# Substitutions in a minibinder against a DUF4440 domain-containing protein

The target is a DUF4440 domain-containing protein.

Target sequence: MLDNTLFHAAHSIHHVHVLIQEVFTRPAAETQATLEALMAVFADDFSMVGTAGNVFDRQQVEQLFHRAAGARPGLEIVVGDVRVVWQAGENVAVRYKETHRLPGGEQARWSLAILECSDRGVMWRCLHETATAQ

Starting binder sequence: MIEELIKEIVELIEELAKKHKIKLSGFEGYKGSISGMAKDKGETIVFLAGIRFIVSRDLNRLPDDPKLKKLKEKLKELEEILESQ

Predicted structure:
């Protein structure tokens, strides 16, 4: 496996969205281990801006995922158009398109993640999501 | 070179998916950007990460298929080229 900061950043984008999809799609009683693995990728001072413009800190994001557990059976999250838009050493900003598919339709967002890539793994520091017209 | 190697990788994945009737969610975008990716090392690295994810998710569970072995050899070849740059 390539030992490269950009490789690890891109891999984390894909892996985290597998975990998020599992949280939404597995029965809530079965999501604890997935929630723990997902929250482990976020830095203590993690923050995100959601598609509605609300700002959430790490604790609020954890509460959101707890409430979301099992809420979207059948959800498919597709990650595409992954592009590194900035790098300074082990710090990487990655933009990607995140499409949520349900039987009733799909909604997409452009997501920008700021990732810190170290020997201990990839740590998510910031996420900013902008809803698309599609 | 890198462009030809990427094309071979994409073709092998398509052939495996067709043969084994596998849905490849998130794969279609890689087919349309091969020449551009091949000109930029960072974009090729991001391609490699995405393709290894798809292989792990969708293809690694396939039993002894020579095309899967060949695909893995081509991915290793691409990785080695990227490491040498």
């Amino acid at each position: 496996m390539l030992d490269n900061t950009l490789f690890h950043a891109a891999h984390s984008i894909h892996h985290v969205h597998v975990l998020i999809q599992e949280v939404f799609t597995r029965p809530a009683a079965e999501t604890q281990a997935t929630l723990e693995a997902l929250m482990a990728v976020f830095a203590d001072d993690f923050s995100m801006v959601g598609t509605a413009g609300n700002v959430f800190d790490r604790q609020q994001v954890e509460q959101l995922f707890h409430r979301a557990a099992g809420a979207r059976p059948g959800l498919e999250i597709v990650v595409g158009d992954v592009r590194v838009v900035w790098q300074a050493g082990e710090n990487v900003a990655v933009r990607y398109k995140e499409t949520h598919r349900l039987p009733g339709g799909e909604q997409a967002r452009w997501s920008l993640a700021i990732l810190e890539c170290s020997d201990r793994g990839v740590m998510w520091r910031c996420l900013h999501e902008t809803a698309t017209a599609q | 070179m890198i462009e030809e190697l990427i094309k071979e990788i994409v073709e092998l994945i398509e052939e495996l998916a067709k043969k084994h009737k596998i849905k490849l969610s998130g794969f279609e975008g890689y087919k349309g950007s091969i020449s551009g990716m091949a000109k930029d090392k960072g974009e090729t690295i991001v391609f490699l990460a995405g393709i290894r994810f798809i292989v792990s998710r969708d293809l690694n569970r396939l039993p002894d298929d020579p095309k899967l072995k060949k695909l893995k050899e081509k991915l290793k070849e691409l990785e080695e080229i990227l490491e040498s740059q």

All structures and outcomes described here are computed predictions, not laboratory measurements.

## K23H/E83D

In the starting design, the first parent, binder Lys23 forms a salt bridge from a loop to target Glu76, and Glu83 in helix 5 rests against target Leu2. The K23H/E83D variant is predicted to be a worse binder than the parent, which is retained. Asp83 still meets Leu2, but His23 only grazes target Glu76 and Arg101. Histidine is short and mostly uncharged, so the lost salt bridge is a plausible cause.

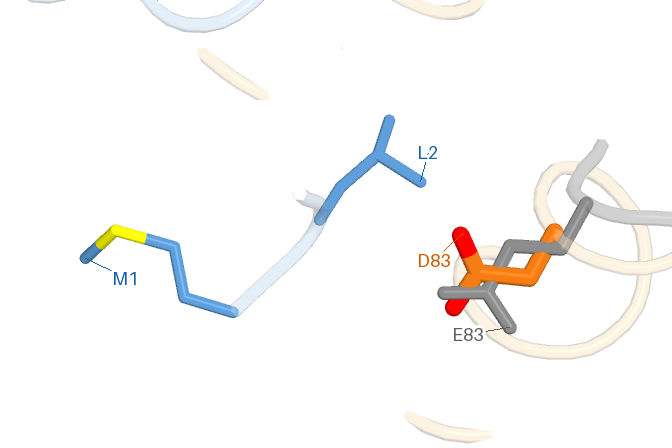
E83D near target Met1 and Leu2, with the old side chain gray, the new one orange and target residues blue. These views use one predicted model apiece and draw its polar contacts as dashes; the text counts only contacts that most of the models share.

## S25R/E83Y

Binder Ser25, in a loop, hydrogen-bonds to target Glu76, while binder Glu83 contacts target Leu2. Carrying S25R/E83Y, the binder forms a much weaker predicted interaction than the parent. No reliable placement emerges. Arginine may be too long to replace serine's close hydrogen bond, though the bulky tyrosine could also be responsible.

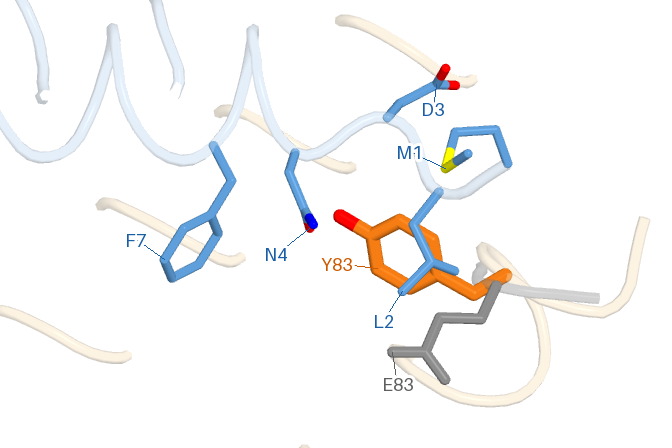
E83Y with target Met1, Leu2, Asp3, Asn4 and Phe7.

## K23D/F53R

Binder Lys23 pairs with target Glu76, and Phe53 in helix 4 lies against His14 and Val18 on a target helix. In the K23D/F53R variant, the binder's modelled hold is far weaker. The binder sits differently, with Asp23 making no consistent contact and Arg53 brushing Glu76. Reversing the charge beside Glu76 and removing an aromatic contact probably both disfavor the original arrangement.

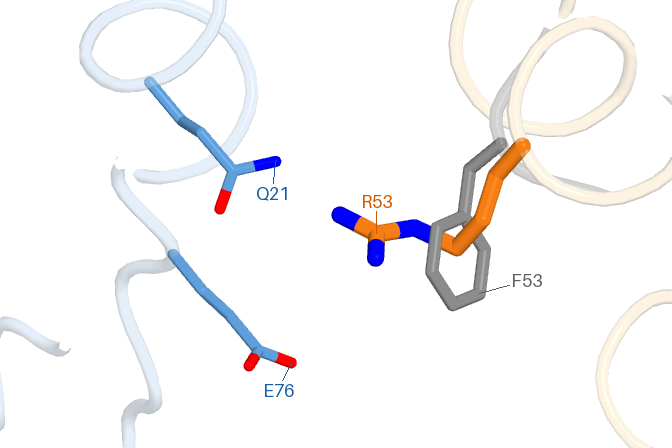
F53R with target Gln21 and Glu76, the old binder superimposed on the new pose.

## R52K/E83M

Binder Arg52 in helix 4 leans on target Phe7, and binder Glu83 on target Leu2. The R52K/E83M variant looks like a better binder in the prediction and becomes the parent. Lys52 keeps the Phe7 contact, presumably through its hydrocarbon stem. Met83 has no persistent partner, and binder Ile45 loses Leu2. The contacts do not explain the gain, which cannot be assigned to either substitution.

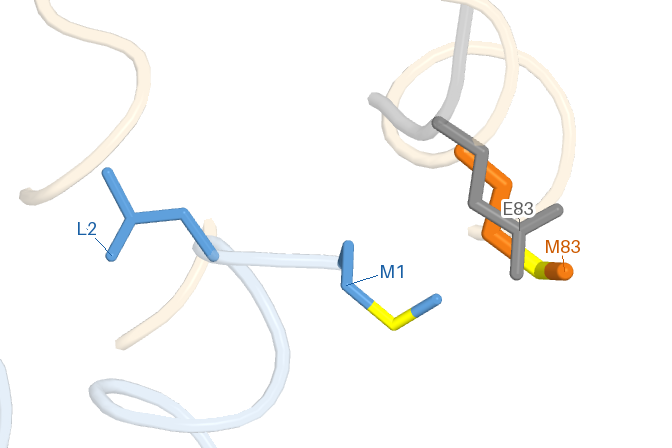
E83M beside target Met1 and Leu2.

## Y30H/F53H

Binder Tyr30 in helix 2 skims target His14, while binder Phe53 covers target His14 and Val18. With Y30H/F53H, the computed interaction is weaker than that of the R52K/E83M parent, which stays. His30 lightly touches target His14 and Val79, and His53 keeps His14 but loses Val18. Elsewhere, binder Ile45 regains target Leu2, and binder Glu79 adds contact with target Met1 and a hydrogen bond to the Leu2 backbone. The loss despite these additions suggests that a smaller, more polar ring serves the Val18 surface poorly.

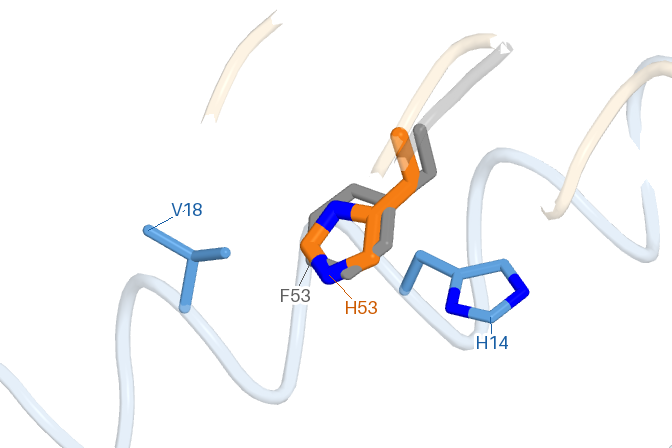
F53H with target His14 and Val18.

## I45H/F53L

Binder Ile45 in helix 4 nestles against target Asp3, Leu6 and Phe7, and binder Phe53 against target His14 and Val18. In the I45H/F53L variant, the predicted hold is much weaker, and the binder's position is uncertain. Histidine brings polarity to a largely hydrophobic patch, while leucine lacks phenylalanine's broad, flat face. Either could loosen helix 4.

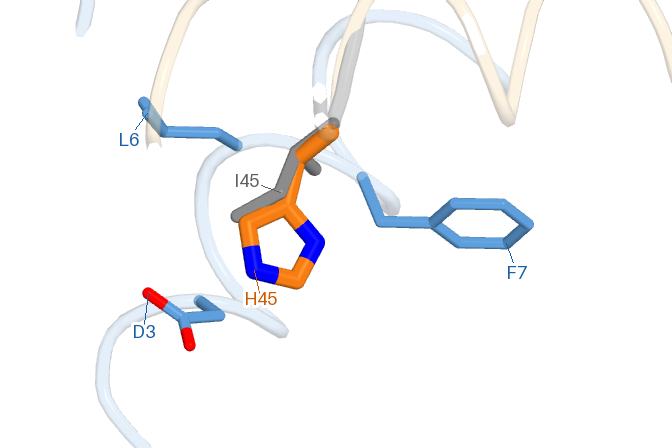
I45H with target Asp3, Leu6 and Phe7, the variant overlaid on the parent's pose.

## K23R/L48A

Binder Lys23 bridges to target Glu76 close to the like-charged target Arg101, and Leu48 in helix 4 contacts target Phe7. The K23R/L48A variant is predicted to be a far worse binder than the parent. It has no well-defined binding mode. Alanine probably cannot reach Phe7, and arginine, although still positive, may fit less easily beside Arg101.

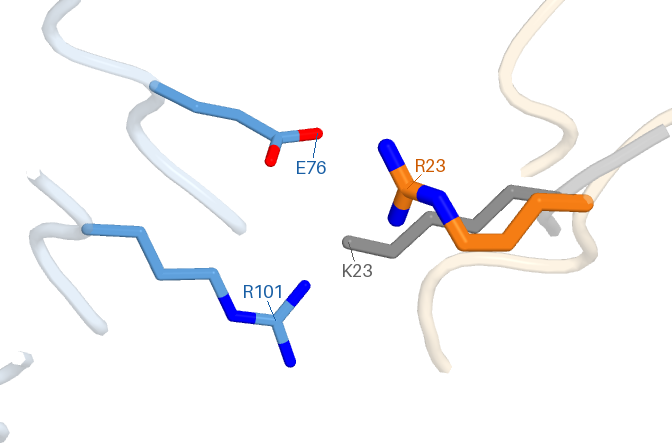
K23R with target Glu76 and Arg101, the variant overlaid on the parent's pose.

## I45V/F53Y

Binder Ile45 meets target Asp3, Leu6 and Phe7, and binder Phe53 meets target His14 and Val18. Carrying I45V/F53Y, the binder is expected to interact much more weakly than the parent. It cannot be placed with confidence. Because the substitutions merely remove a methyl group and add a hydroxyl, at least one of these positions seems to demand a close fit.

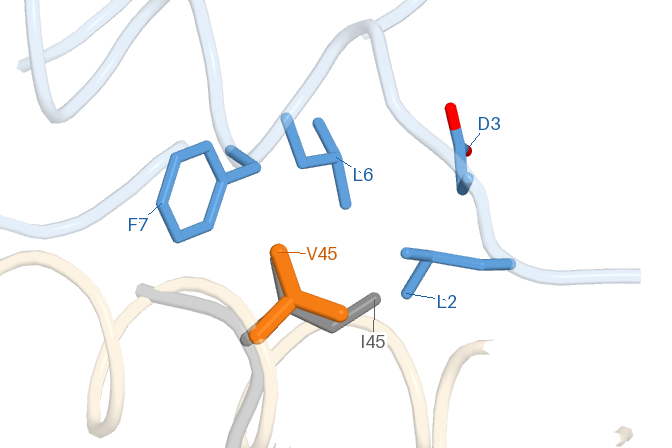
I45V with target Leu2, Asp3, Leu6 and Phe7.

## G29A/L48I

Binder Gly29 in helix 2 makes no lasting target contact, whereas binder Leu48 lies against target Phe7. In the G29A/L48I variant, the computed hold is far weaker, with no dependable docking arrangement. Isoleucine is as hydrophobic as leucine but branches nearer the backbone, so shape may matter at Phe7. Alternatively, the methyl group added at position 29 may crowd its surroundings.

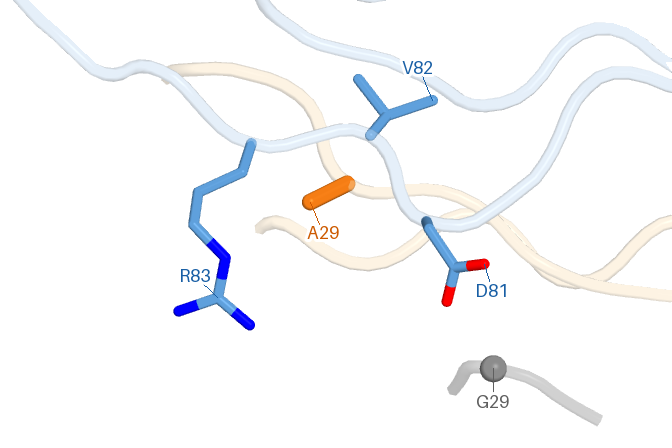
G29A with target Asp81, Val82 and Arg83, the variant overlaid on the parent's pose.

## K41Y/A49K

In binder helix 4, Lys41 lies against target Asp3 and forms a salt bridge with it, and Ala49 touches target Phe7. The K41Y/A49K variant looks like a much worse binder in the model. Its placement is unresolved. Tyrosine cannot keep the salt bridge, but the likelier problem is a long, charged lysine where alanine lets the helix approach the target closely.

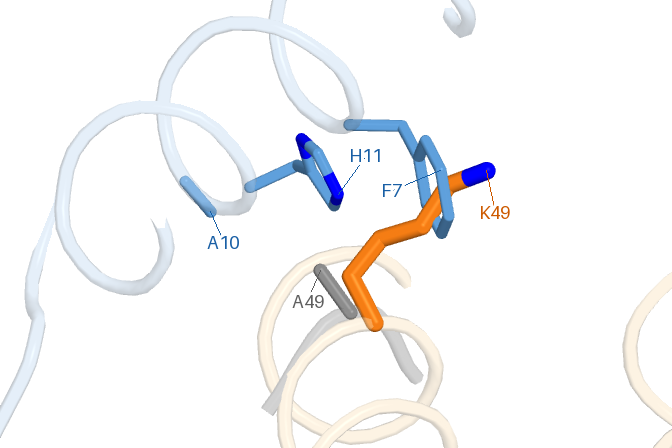
A49K with target Phe7, Ala10 and His11, the variant overlaid on the parent's pose.

## K41R/M83A

Binder Lys41 pairs with target Asp3, and binder Met83 has no regular target partner. With K41R/M83A, the predicted interaction is stronger than the parent's, and both substitutions are carried forward alongside R52K.

Arg41 gives up the salt bridge and only grazes target Asn4, while Ala83 brushes target Leu2. Binder Ile45 regains Leu2, and binder Glu79 adds contact with target Met1 and a hydrogen bond to the Leu2 backbone. The target's N-terminus may settle more closely against the binder, although the same additions did not rescue Y30H/F53H. The Asp3 salt bridge appears dispensable.

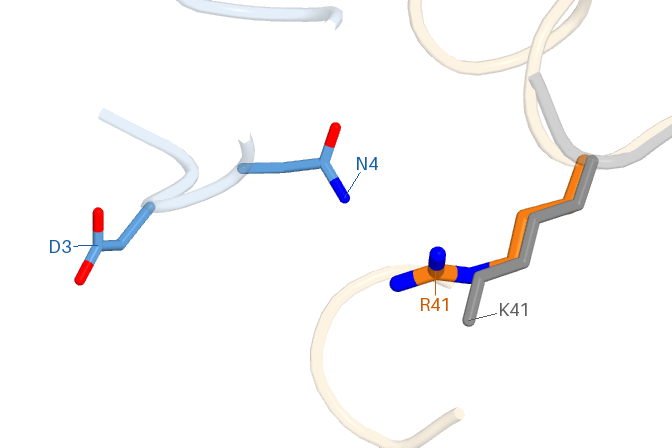
K41R with target Asp3 and Asn4.

## Y30T/E79W

Binder Tyr30 skims target His14, and Glu79 in helix 5 rests against target Met1 and Leu2, hydrogen-bonding to their backbone. In the Y30T/E79W variant, the modelled hold is much weaker than in the new parent.

Thr30 makes no sustained contact, and Trp79 lies against target Leu2 and Phe7 without the hydrogen bonds. Binder Gly29 gains a backbone-to-backbone hydrogen bond with target Asp81, and binder Ser33 bonds to the target Val82 backbone. However, binder Ile45 loses target Asn4 and binder Leu48 loses Phe7. Tryptophan probably both releases the target's N-terminus and competes with Leu48 for Phe7.

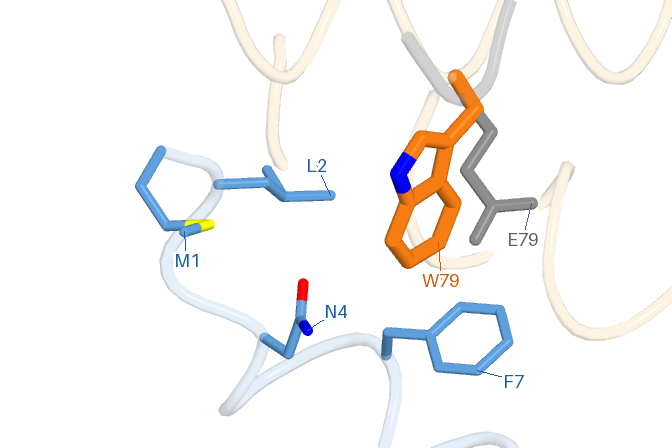
E79W with target Met1, Leu2, Asn4 and Phe7.

## L48V/L82E

Binder Leu48 contacts target Phe7, and Leu82 in helix 5 contacts target Leu2. The L48V/L82E variant is predicted to be a far worse binder than the parent. No clear binding geometry results. Valine shortens the reach toward Phe7 and glutamate sets a charge against Leu2, so both hydrophobic contacts probably suffer.

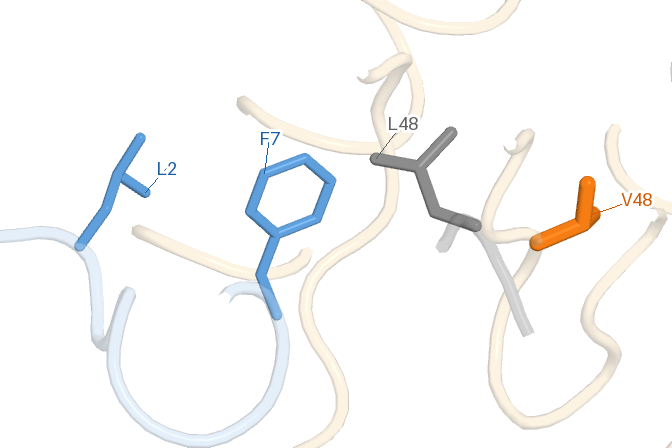
L48V with target Leu2 and Phe7.

## G26K/F53V

Binder Gly26, in a loop, lightly touches Val78 and Val79 on a target strand, while binder Phe53 covers target His14 and Val18. Carrying G26K/F53V, the binder forms a much weaker computed interaction than the parent.

Lys26 reaches Val18 and hydrogen-bonds to target Gln21, and Val53 meets target His11, His14 and His15. Binder Ala49 gains His11, and binder Arg57 gains Val18 and a salt bridge to target Glu22. Meanwhile, binder Ser25 loses Val78, Ile45 loses target Asn4, and Lys23 is no longer close to target Arg101. The binder seems to slide toward the target helix and away from the strand, an exchange that the new contacts do not repay.

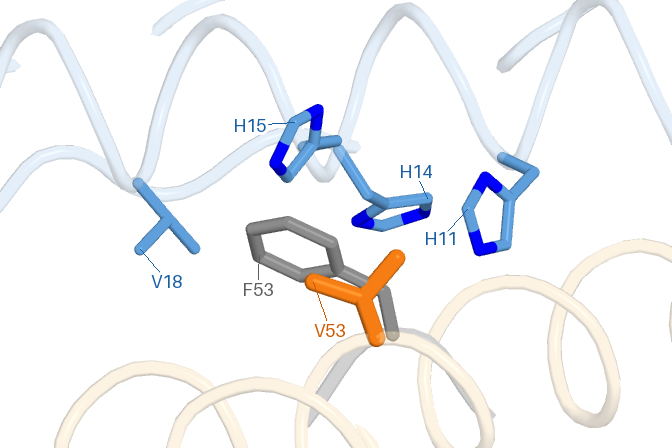
F53V with target His11, His14, His15 and Val18, the old binder superimposed on the new pose.

## A49H/E79R

Binder Ala49 sits against target Phe7 and Ala10, and binder Glu79 holds the backbone of target Met1 and Leu2. In the A49H/E79R variant, the expected hold is far weaker, and the complex is poorly defined. Histidine likely overfills alanine's space, and arginine cannot accept hydrogen bonds from backbone amides as glutamate can.

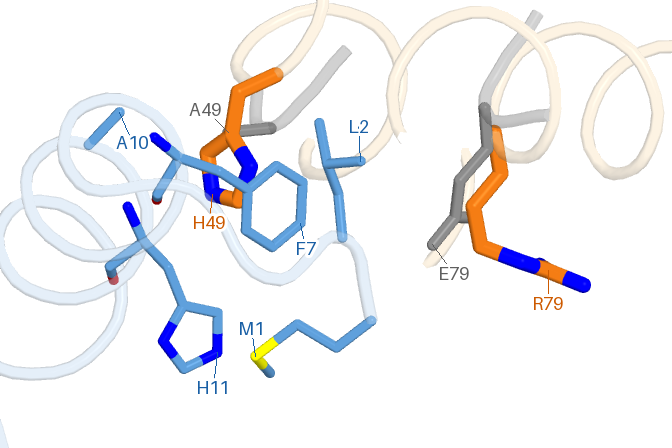
A49H/E79R with target Met1, Leu2, Phe7, Ala10 and His11, the variant overlaid on the parent's pose.

## E79I/L82K

Binder Glu79 and Leu82 both contact target Leu2, with Glu79 also hydrogen-bonding to the target's N-terminal backbone. The E79I/L82K variant looks like a much worse binder in the prediction. It finds no convincing position. Isoleucine removes the hydrogen-bonding group and lysine adds charge beside Leu2, which probably inverts the chemistry this segment needs.

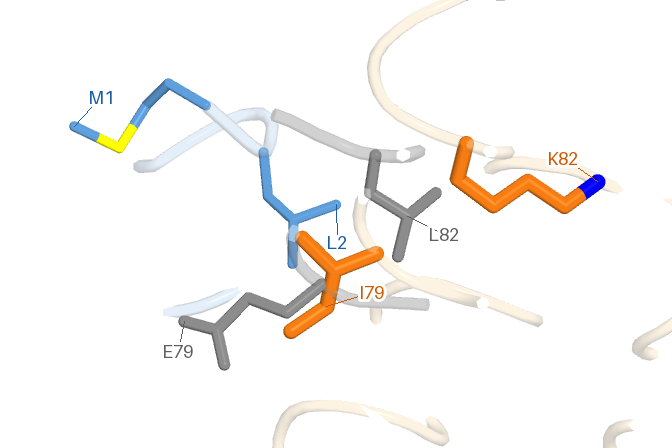
E79I/L82K with target Met1 and Leu2.

## V46M/A49H

In binder helix 4, Val46 fits against target Ala10 and Val82, and Ala49 against target Phe7 and Ala10. With V46M/A49H, the modelled interaction is far weaker than the parent's. The binder's location is again uncertain. Both replacements are larger and may wedge helix 4 away from Ala10.

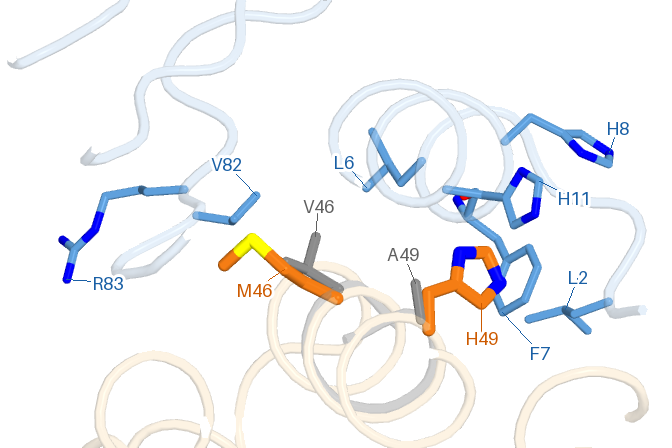
V46M/A49H with target Leu2, Leu6, Phe7, His8, His11, Val82 and Arg83, the variant overlaid on the parent's pose.

## R41S/A49I

Binder Arg41 grazes target Asn4, and binder Ala49 abuts target Phe7 and Ala10. In the R41S/A49I variant, the predicted hold is much weaker, with no trustworthy placement. Arg41 has little contact to lose, so suspicion falls on isoleucine. Since variants with lysine or histidine at position 49 also fare badly, size seems to be the constraint.

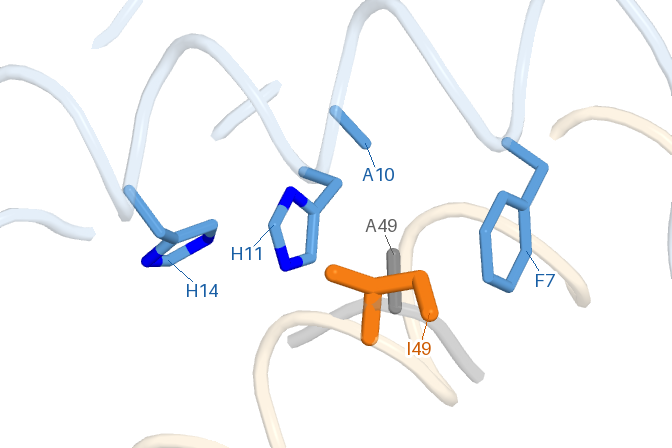
A49I with target Phe7, Ala10, His11 and His14.

## Final design and the target's preferences

The best design is the K41R/M83A variant, which is K41R/R52K/E83A relative to the start. It is predicted to bind far better than the starting design, through a confidently modelled interface.

Final binder sequence: MIEELIKEIVELIEELAKKHKIKLSGFEGYKGSISGMAKDRGETIVFLAGIKFIVSRDLNRLPDDPKLKKLKEKLKELEEILASQ

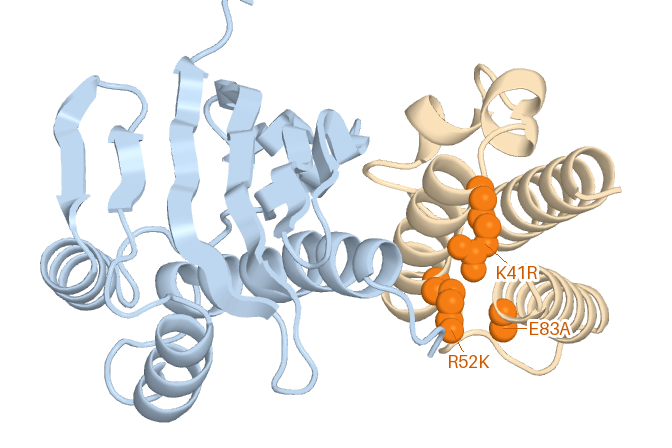
The final complex, with the target pale blue, the binder pale orange and side chains that differ from the start as orange spheres.

Substitutions were made in pairs, so preferences at single positions are inferences. The predictions favor a close-fitting, largely hydrophobic face on binder helix 4. Ile45 meets target Leu2, Asn4, Leu6 and Phe7, and compact Val46 meets target Ala10 and Val82. Binder Leu48, Ala49 and Lys52 gather around target Phe7, while Phe53 covers target His14 and Val18. Position 49 appears to need a very small side chain, and even conservative replacements at 45, 48 and 53 occur only in poorer variants.

On one flank, the predictions favor binder Lys23 and Ser25 as polar partners for target Glu76. On the other, they favor a hydrogen-bond acceptor, binder Glu79, for the target's N-terminal backbone, with hydrophobic Leu82 against target Leu2. The gains come from changes at binder positions 41, 52 and 83, with uncharged methionine or alanine at 83, that leave the central side chains in place. The predictions argue against added bulk at 46 and 49, charge at 82, and loss of the polar contacts on either flank.